# Changes to a nanobody against an alphaproteobacterial aminotransferase

The surface this nanobody covers is mostly helical, formed by two separate stretches of the target chain. Small side chains such as alanine, threonine and valine make up much of it, with several acidic residues and glutamines among them. The target is an aminotransferase class I/II-fold pyridoxal phosphate-dependent enzyme from Alphaproteobacteria, and the sequence may be a single domain of it.

Target sequence: PLIRAFEKIRNHFGMNRTAQVAALAALEDQQYLAQVVDQVRASRATIAGVAKDHGLTALPSATNFVTVDMGGTGDLARAMVAALARRGVFVRMPFVAPQDRCIRVSCGTDADMAVLAEHFGAALEDARGTAQG

Starting nanobody (VHH, 118 residues): EVQLQASGGGLVQPGGSLRLSCAASGITGKILSSSWYRQAPGKQREVVATIYSSGLKTYQDSVEGRFTISRDMAKNTVYLQMNSLKPEDTAVYFCNALIKGGGVQTYWGQGTQVTVSS

In silico complex, binder last:
């Protein structure tokens, strides 16, 4: 597909060889960026949906991560990080109140999001059990 | 071999409804997710809706409340019920499935055209 696109541009636009290569690379970069942006948007939707399905709140985000309010104390957030890690899902905690009761879930591949969706509920159950002691 | 067959497209007036189907065959692993994508002329293909093996459903903002993704596990078929269709929904719709066998692979169906026009 790349070679065919290059040949078509070269034949129809009359551009010199260097300009043709640069134009094709720029076009492919734009298409790749658009795909990444759409994937990040889809990842954010999945993370927010997982949180909502379990009665939690996802904070608004336009970044490559979603902050989820665990709805309890920092102990619950810490327990959730540990429970997810045991299941191969790695998330972060913000260091500073009031977000120290939240977890920060990075956007990822479709496979990453499938793993998150599969394990979130069980991790939350473990975290709630641990945090209550 | 895994094959996905999308169907159910057509011409419909604004405000109308269509139901797309994506039938899967040859599956030799676990379906982790199934998604509908769409691509309008001159635009990038975009994710419209996804259903995960957990049952979680997600939607693009522009279609939430109007489109519903669902599945029939007995038939290995995923559906997209599209209500309150708008001209902006005009596109070729593709289904895909993320399947884990030995590794994780994505499989695509052929597109089905949806045209929303007076």

Every structure and every judgment about binding here comes from computation, with nothing measured. Numbering runs sequentially along each chain and follows no antibody scheme. Each variant is built on and compared with the baseline, the best design so far.

## K30V

Owing to K30V, the modelled complex weakens sharply. In the starting design, K30 in the binder's CDR1 forms a salt bridge with target E118. Valine is short and uncharged, and with it the nanobody has no reliable placement on the target. Losing the charge pair is the likely cause, so K30 stays.

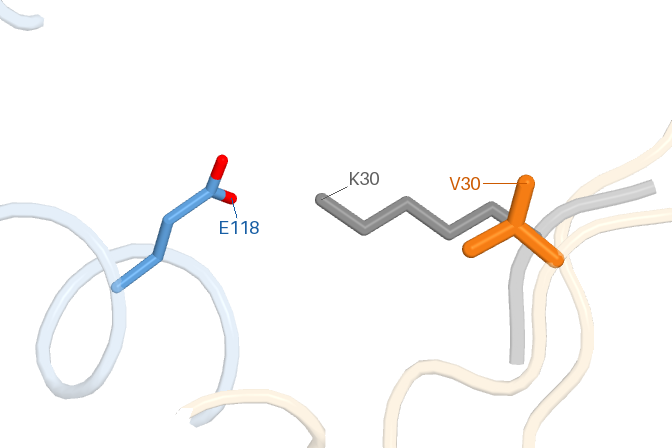
K30V beside target E118, with the old side chain in gray, the new one in orange and the target residue in blue. Only one of the repeated predictions is pictured each time, with dashes for its possible hydrogen bonds; some don't hold up in repeat predictions, and the text doesn't count them.

## S54T

The S54T variant is predicted to bind the target better. Binder position 54, in CDR2, only grazes target A117 and E118, whether it holds serine or threonine, so its contacts do not explain the gain. Threonine keeps the hydroxyl and adds a methyl group, which might steady the loop. S54T enters the baseline.

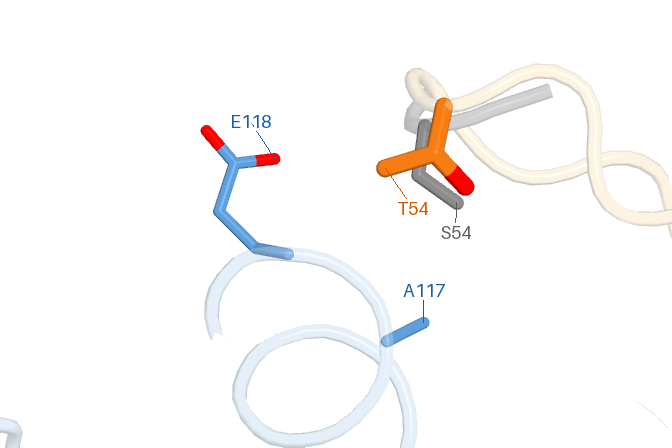
S54T with target A117 and E118.

## T58D

The predicted annotation for T58D is strongly affinity-reducing. Binder T58, in CDR2, rests against target A45 and T46, and the aspartate variant yields no trustworthy complex. A carboxylate is costly to strip of water, and neither of those target residues offers a positive charge in return, which may account for the loss.

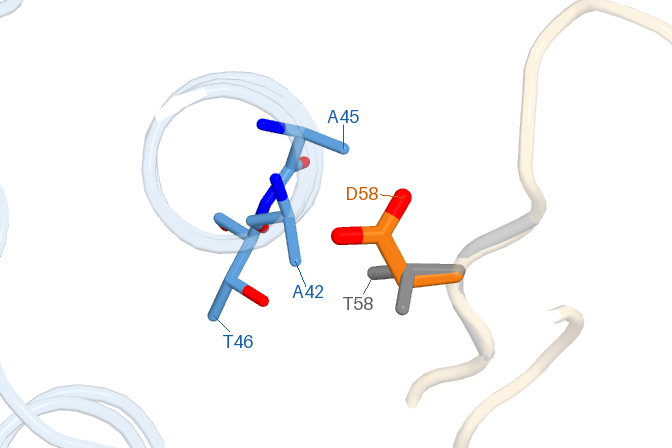
T58D laid onto the baseline pose, with target A42, A45 and T46.

## T58L

With T58L, the complex is expected to weaken greatly. Leucine still lies against target T46 but gives up A45. Elsewhere, binder L56 gains a contact with target D53 and binder V104 with target A111, while the backbone hydrogen bond from framework V47 to target D38 disappears. The larger side chain may shift how the nanobody sits, at a cost the new contacts do not repay. T58 is retained.

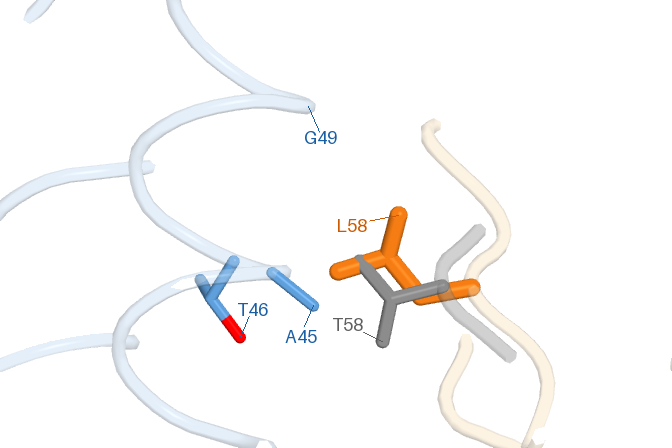
T58L with target A45, T46 and G49.

## K30R

The K30R variant is predicted to bind about as well as the baseline. Arginine makes the same salt bridge to target E118 that lysine does. Taken with K30V, this suggests that the position needs a long, positively charged side chain and that either will serve. The baseline keeps lysine.

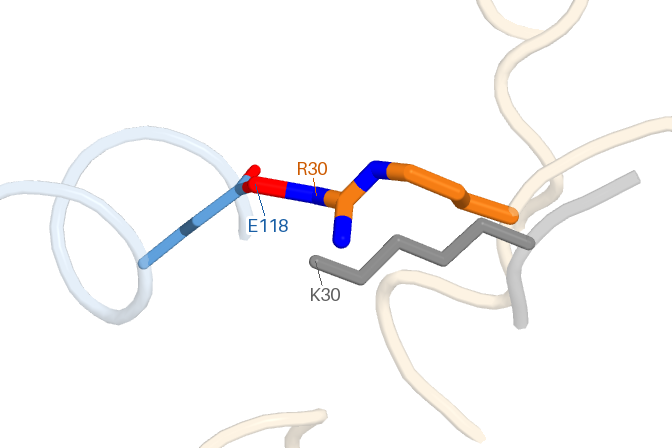
K30R with target E118.

## Y52V+L56K

The computed annotation for Y52V+L56K is strongly affinity-reducing. Both positions lie in the binder's CDR2. In the baseline, Y52 hydrogen-bonds to target T46 and lies across T46, A114 and A117, while L56 covers target G49 and V50. The variant finds no dependable binding position. It removes an aromatic ring and brings a charge to a nonpolar patch, and this result alone cannot divide the blame.

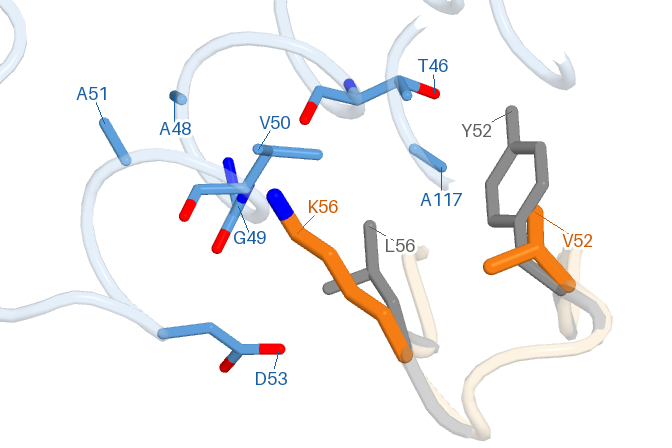
Y52V+L56K laid onto the baseline pose, with target residues including T46, G49, V50 and A117.

## S53G+L56G

Owing to S53G+L56G, the predicted complex is far weaker. Binder S53, in CDR2, hydrogen-bonds to target E118 in the baseline, and binder L56 supplies the packing against target G49 and V50. Glycine removes both side chains, and the nanobody's placement becomes uncertain. Lost contacts and a more flexible loop could each contribute.

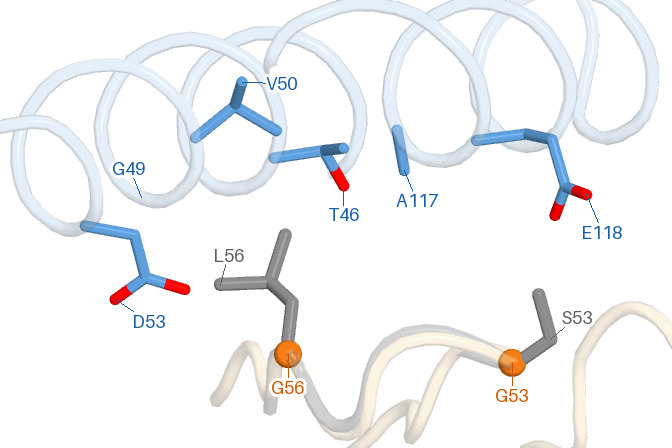
S53G+L56G laid onto the baseline pose, with target residues including G49, V50 and E118.

## Y52I

The Y52I variant is expected to bind the target far worse. Isoleucine is hydrophobic, but it lacks both the flat ring that spans target T46, A114 and A117 and the hydroxyl that bonds to T46. No convincing complex emerges. Since this change comes alone, it indicates that hydrophobicity is not enough at binder position 52.

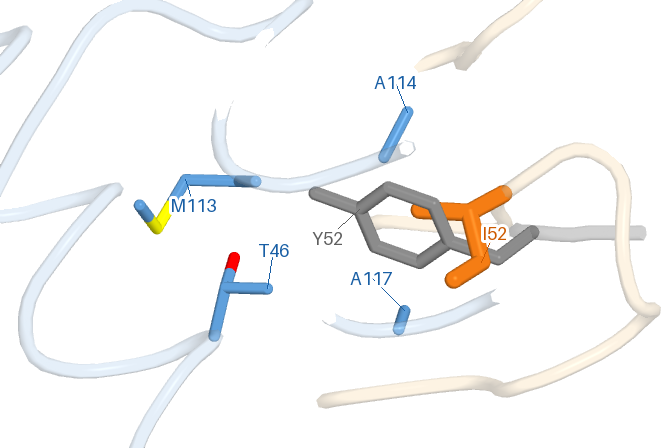
Y52I with target T46, M113, A114 and A117.

## Y52F+S53Y

The prediction marks Y52F+S53Y as strongly affinity-reducing. Phenylalanine keeps the ring at binder position 52 but cannot hydrogen-bond to target T46. Next door, a bulky tyrosine replaces the small serine that bonds to target E118. The variant cannot be placed with confidence. Crowding at position 53 is plausible, although the two changes are not separated here.

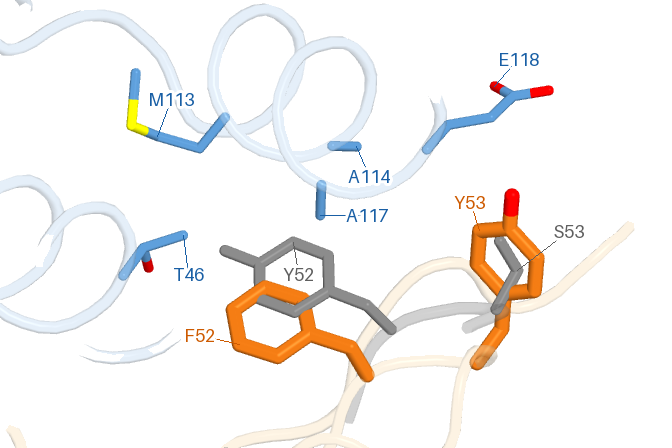
Y52F+S53Y with target T46, M113, A114, A117 and E118.

## Y52S+T58Q

With Y52S+T58Q, the modelled complex weakens severely. Both original binder residues touch target T46, with Y52 extending to A114 and A117 and T58 to A45. The variant has no well-defined bound arrangement. Serine probably leaves the ring's space empty, and glutamine may be too long for the place threonine fills; either could be responsible.

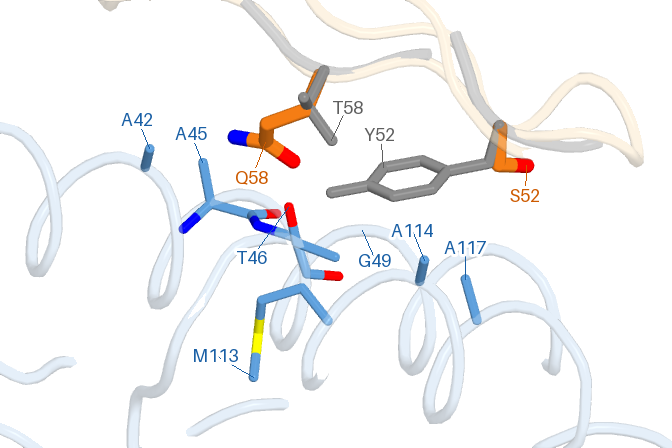
Y52S+T58Q laid onto the baseline pose, with target residues including A45, T46, A114 and A117.

## Y52P

The Y52P variant is computed to bind far worse. Proline offers neither the hydrogen bond to target T46 nor a broad face to lay over A114 and A117, and no reliable complex is found. It also restricts the backbone and lacks an amide hydrogen, so it may distort CDR2 as well.

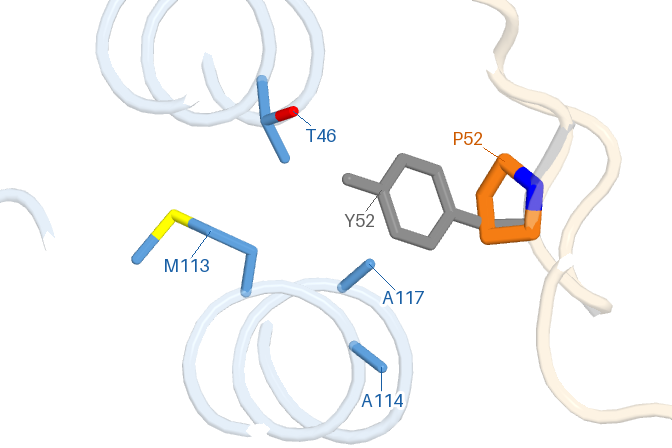
Y52P laid onto the baseline pose, with target T46, M113, A114 and A117.

## L32M+Y52I

The predicted annotation for L32M+Y52I is strongly affinity-reducing. Binder L32, in CDR1, touches target A114, which binder Y52 also covers. With both replaced, the binding position is unresolved. Y52I already produces a large predicted loss alone, so methionine evidently does not rescue it, and the effect of L32M itself remains unknown.

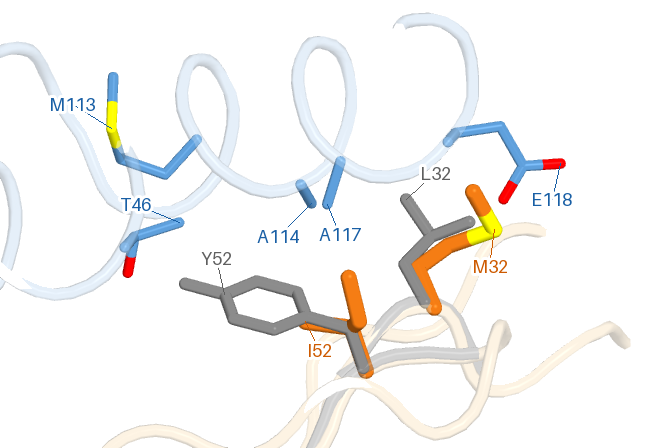
L32M+Y52I laid onto the baseline pose, with target residues including T46, A114 and A117.

## L56K

Owing to L56K, the complex is predicted to weaken greatly. Binder L56 lies against target G49 and V50, and lysine leaves the nanobody without a credible fit even with Y52 present. A glycine and a valine present a shallow, nonpolar surface that probably suits leucine better than a charged side chain. The nearby acid, target D53, does not appear to compensate.

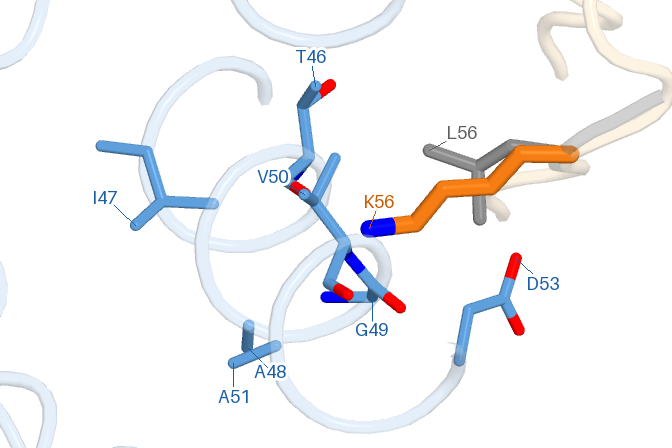
L56K laid onto the baseline pose, with target residues including G49, V50 and D53.

## T54L

The T54L variant is predicted to bind the target far worse. Binder T54 only brushes target A117 and E118, yet with leucine no dependable complex forms in the model. Such light contacts do not explain so large a loss. The loop may need a small or hydroxyl-bearing residue here. The baseline remains the starting design with S54T.

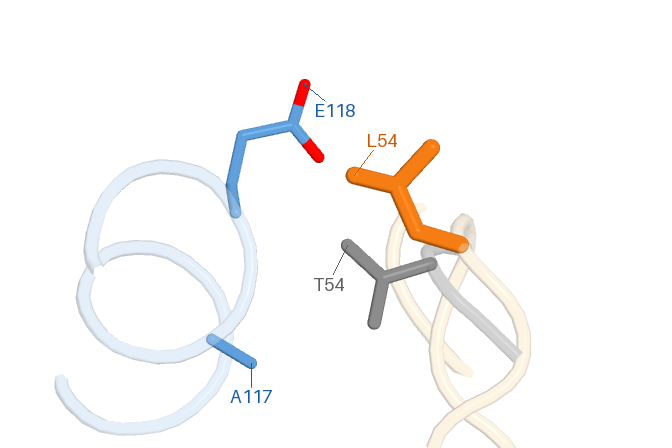
T54L laid onto the baseline pose, with target A117 and E118.

## Y52F+K100R

The computed annotation for Y52F+K100R is affinity-enhancing. Binder F52 loses the hydrogen bond to target T46 but preserves the packing across T46, A114 and A117. In CDR3, K100 has no lasting contact with the target, whereas R100 forms a salt bridge with target E118.

Arginine's broad, charged tip can engage a carboxylate with greater reach than lysine. The new bridge is a plausible source of the gain, but this variant alone cannot assign the credit. Both changes join S54T in the baseline.

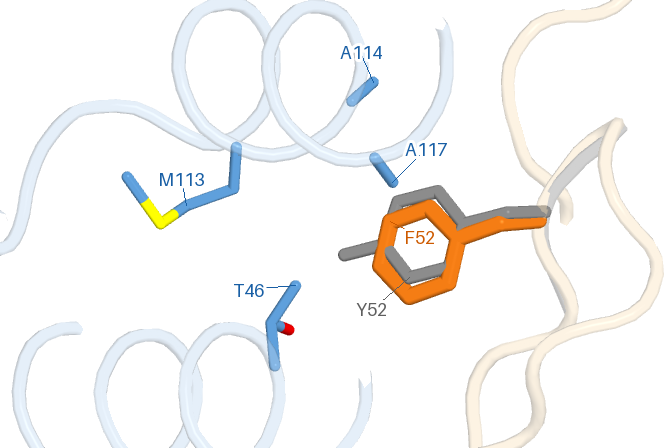
Y52F with target T46, M113, A114 and A117.

## T106I

With T106I, the modelled complex weakens sharply. Binder position 106, in CDR3, makes no consistent contact with the target as either threonine or isoleucine, so the contacts offer no explanation. An indirect effect on the loop's shape is possible. T106 stays.

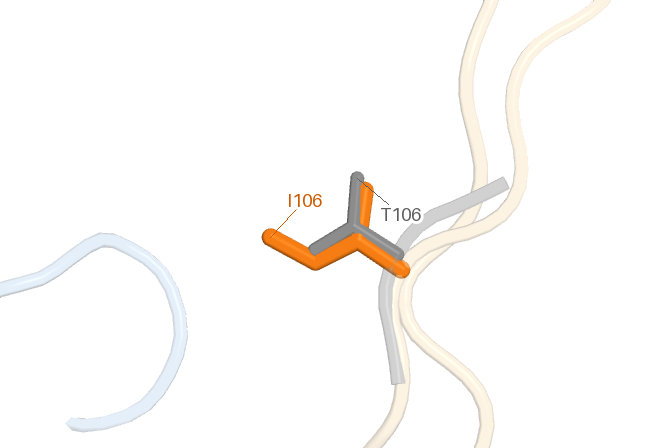
T106I, with no target residue near enough to be drawn.

## L98V

The L98V variant is expected to bind the target better. Binder L98, in CDR3, rests on target D110 and A111, and the smaller valine keeps both while adding A114. Other binder residues gain contacts too: L32 meets target E118, framework Y37 hydrogen-bonds to target Q39, and framework Q44 lies against target Q35. Binder T58 loses its contact with target A45.

These scattered differences suggest that the shorter side chain lets the nanobody settle a little differently against the helices. L98V is carried forward.

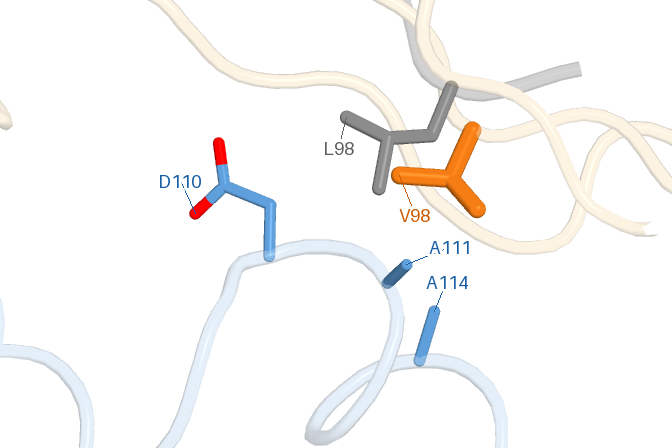
L98V with target D110, A111 and A114.

## F52Y

The prediction marks F52Y as about affinity-neutral. Tyrosine restores the hydrogen bond to target T46, and either ring covers target T46, M113, A114 and A117. In this setting the ring seems to do the work, with the hydroxyl adding little. That points to K100R as the likelier source of the gain from Y52F+K100R, although the baseline has since acquired L98V. F52 is retained.

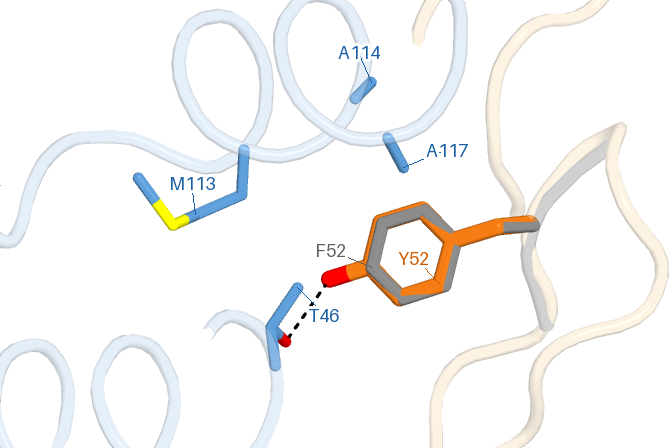
F52Y with target T46, M113, A114 and A117.

## Y52F+S54T+L98V+K100R

The best design overall carries Y52F+S54T+L98V+K100R. It is predicted to bind far better than the starting nanobody, and its interface is modelled with confidence.

Final sequence: EVQLQASGGGLVQPGGSLRLSCAASGITGKILSSSWYRQAPGKQREVVATIFSTGLKTYQDSVEGRFTISRDMAKNTVYLQMNSLKPEDTAVYFCNAVIRGGGVQTYWGQGTQVTVSS

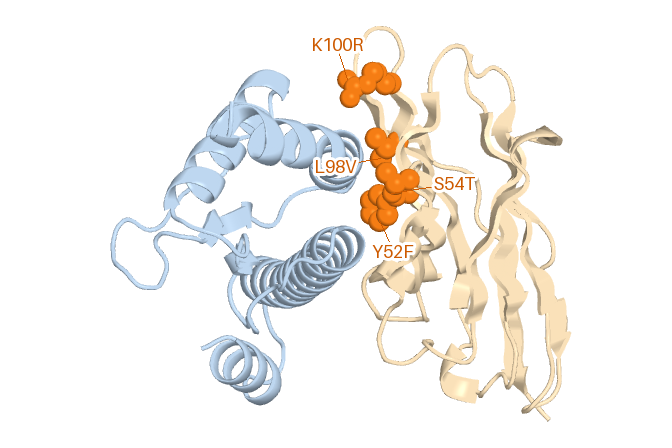
The whole final complex, with the target in pale blue, the binder in pale orange and the side chains that differ from the start as orange spheres.

## What this target wants from a binder

The predictions favor an aromatic ring at binder position 52, either phenylalanine or tyrosine, spread over target T46, M113, A114 and A117. Around it they favor nonpolar side chains of fitting size: leucine at 56 against target G49 and V50, and valine in preference to leucine at 98 against target D110, A111 and A114. They also favor positive charge facing target E118, supplied by lysine or arginine at binder position 30 and, probably with added benefit, arginine at 100. Threonine is the best of the residues tried at 54, 58 and 106.

The modelled interface extends into the binder's framework, where Y37 hydrogen-bonds to target Q39 and D110, and G42 and V47 make backbone hydrogen bonds to target Q31 and D38, respectively. In CDR3, binder N96 bonds to target D110 and binder V104 touches target V115. These binder positions are not varied, so their preferences remain open, as does the cost of binder E46 lying near the like charge of target D38.

The predictions argue against removing the charge at binder position 30, replacing the ring at 52 with a nonaromatic side chain, or putting lysine at 56. They also disfavor aspartate or leucine at 58, leucine at 54 and isoleucine at 106, so even positions with little or no target contact call for care.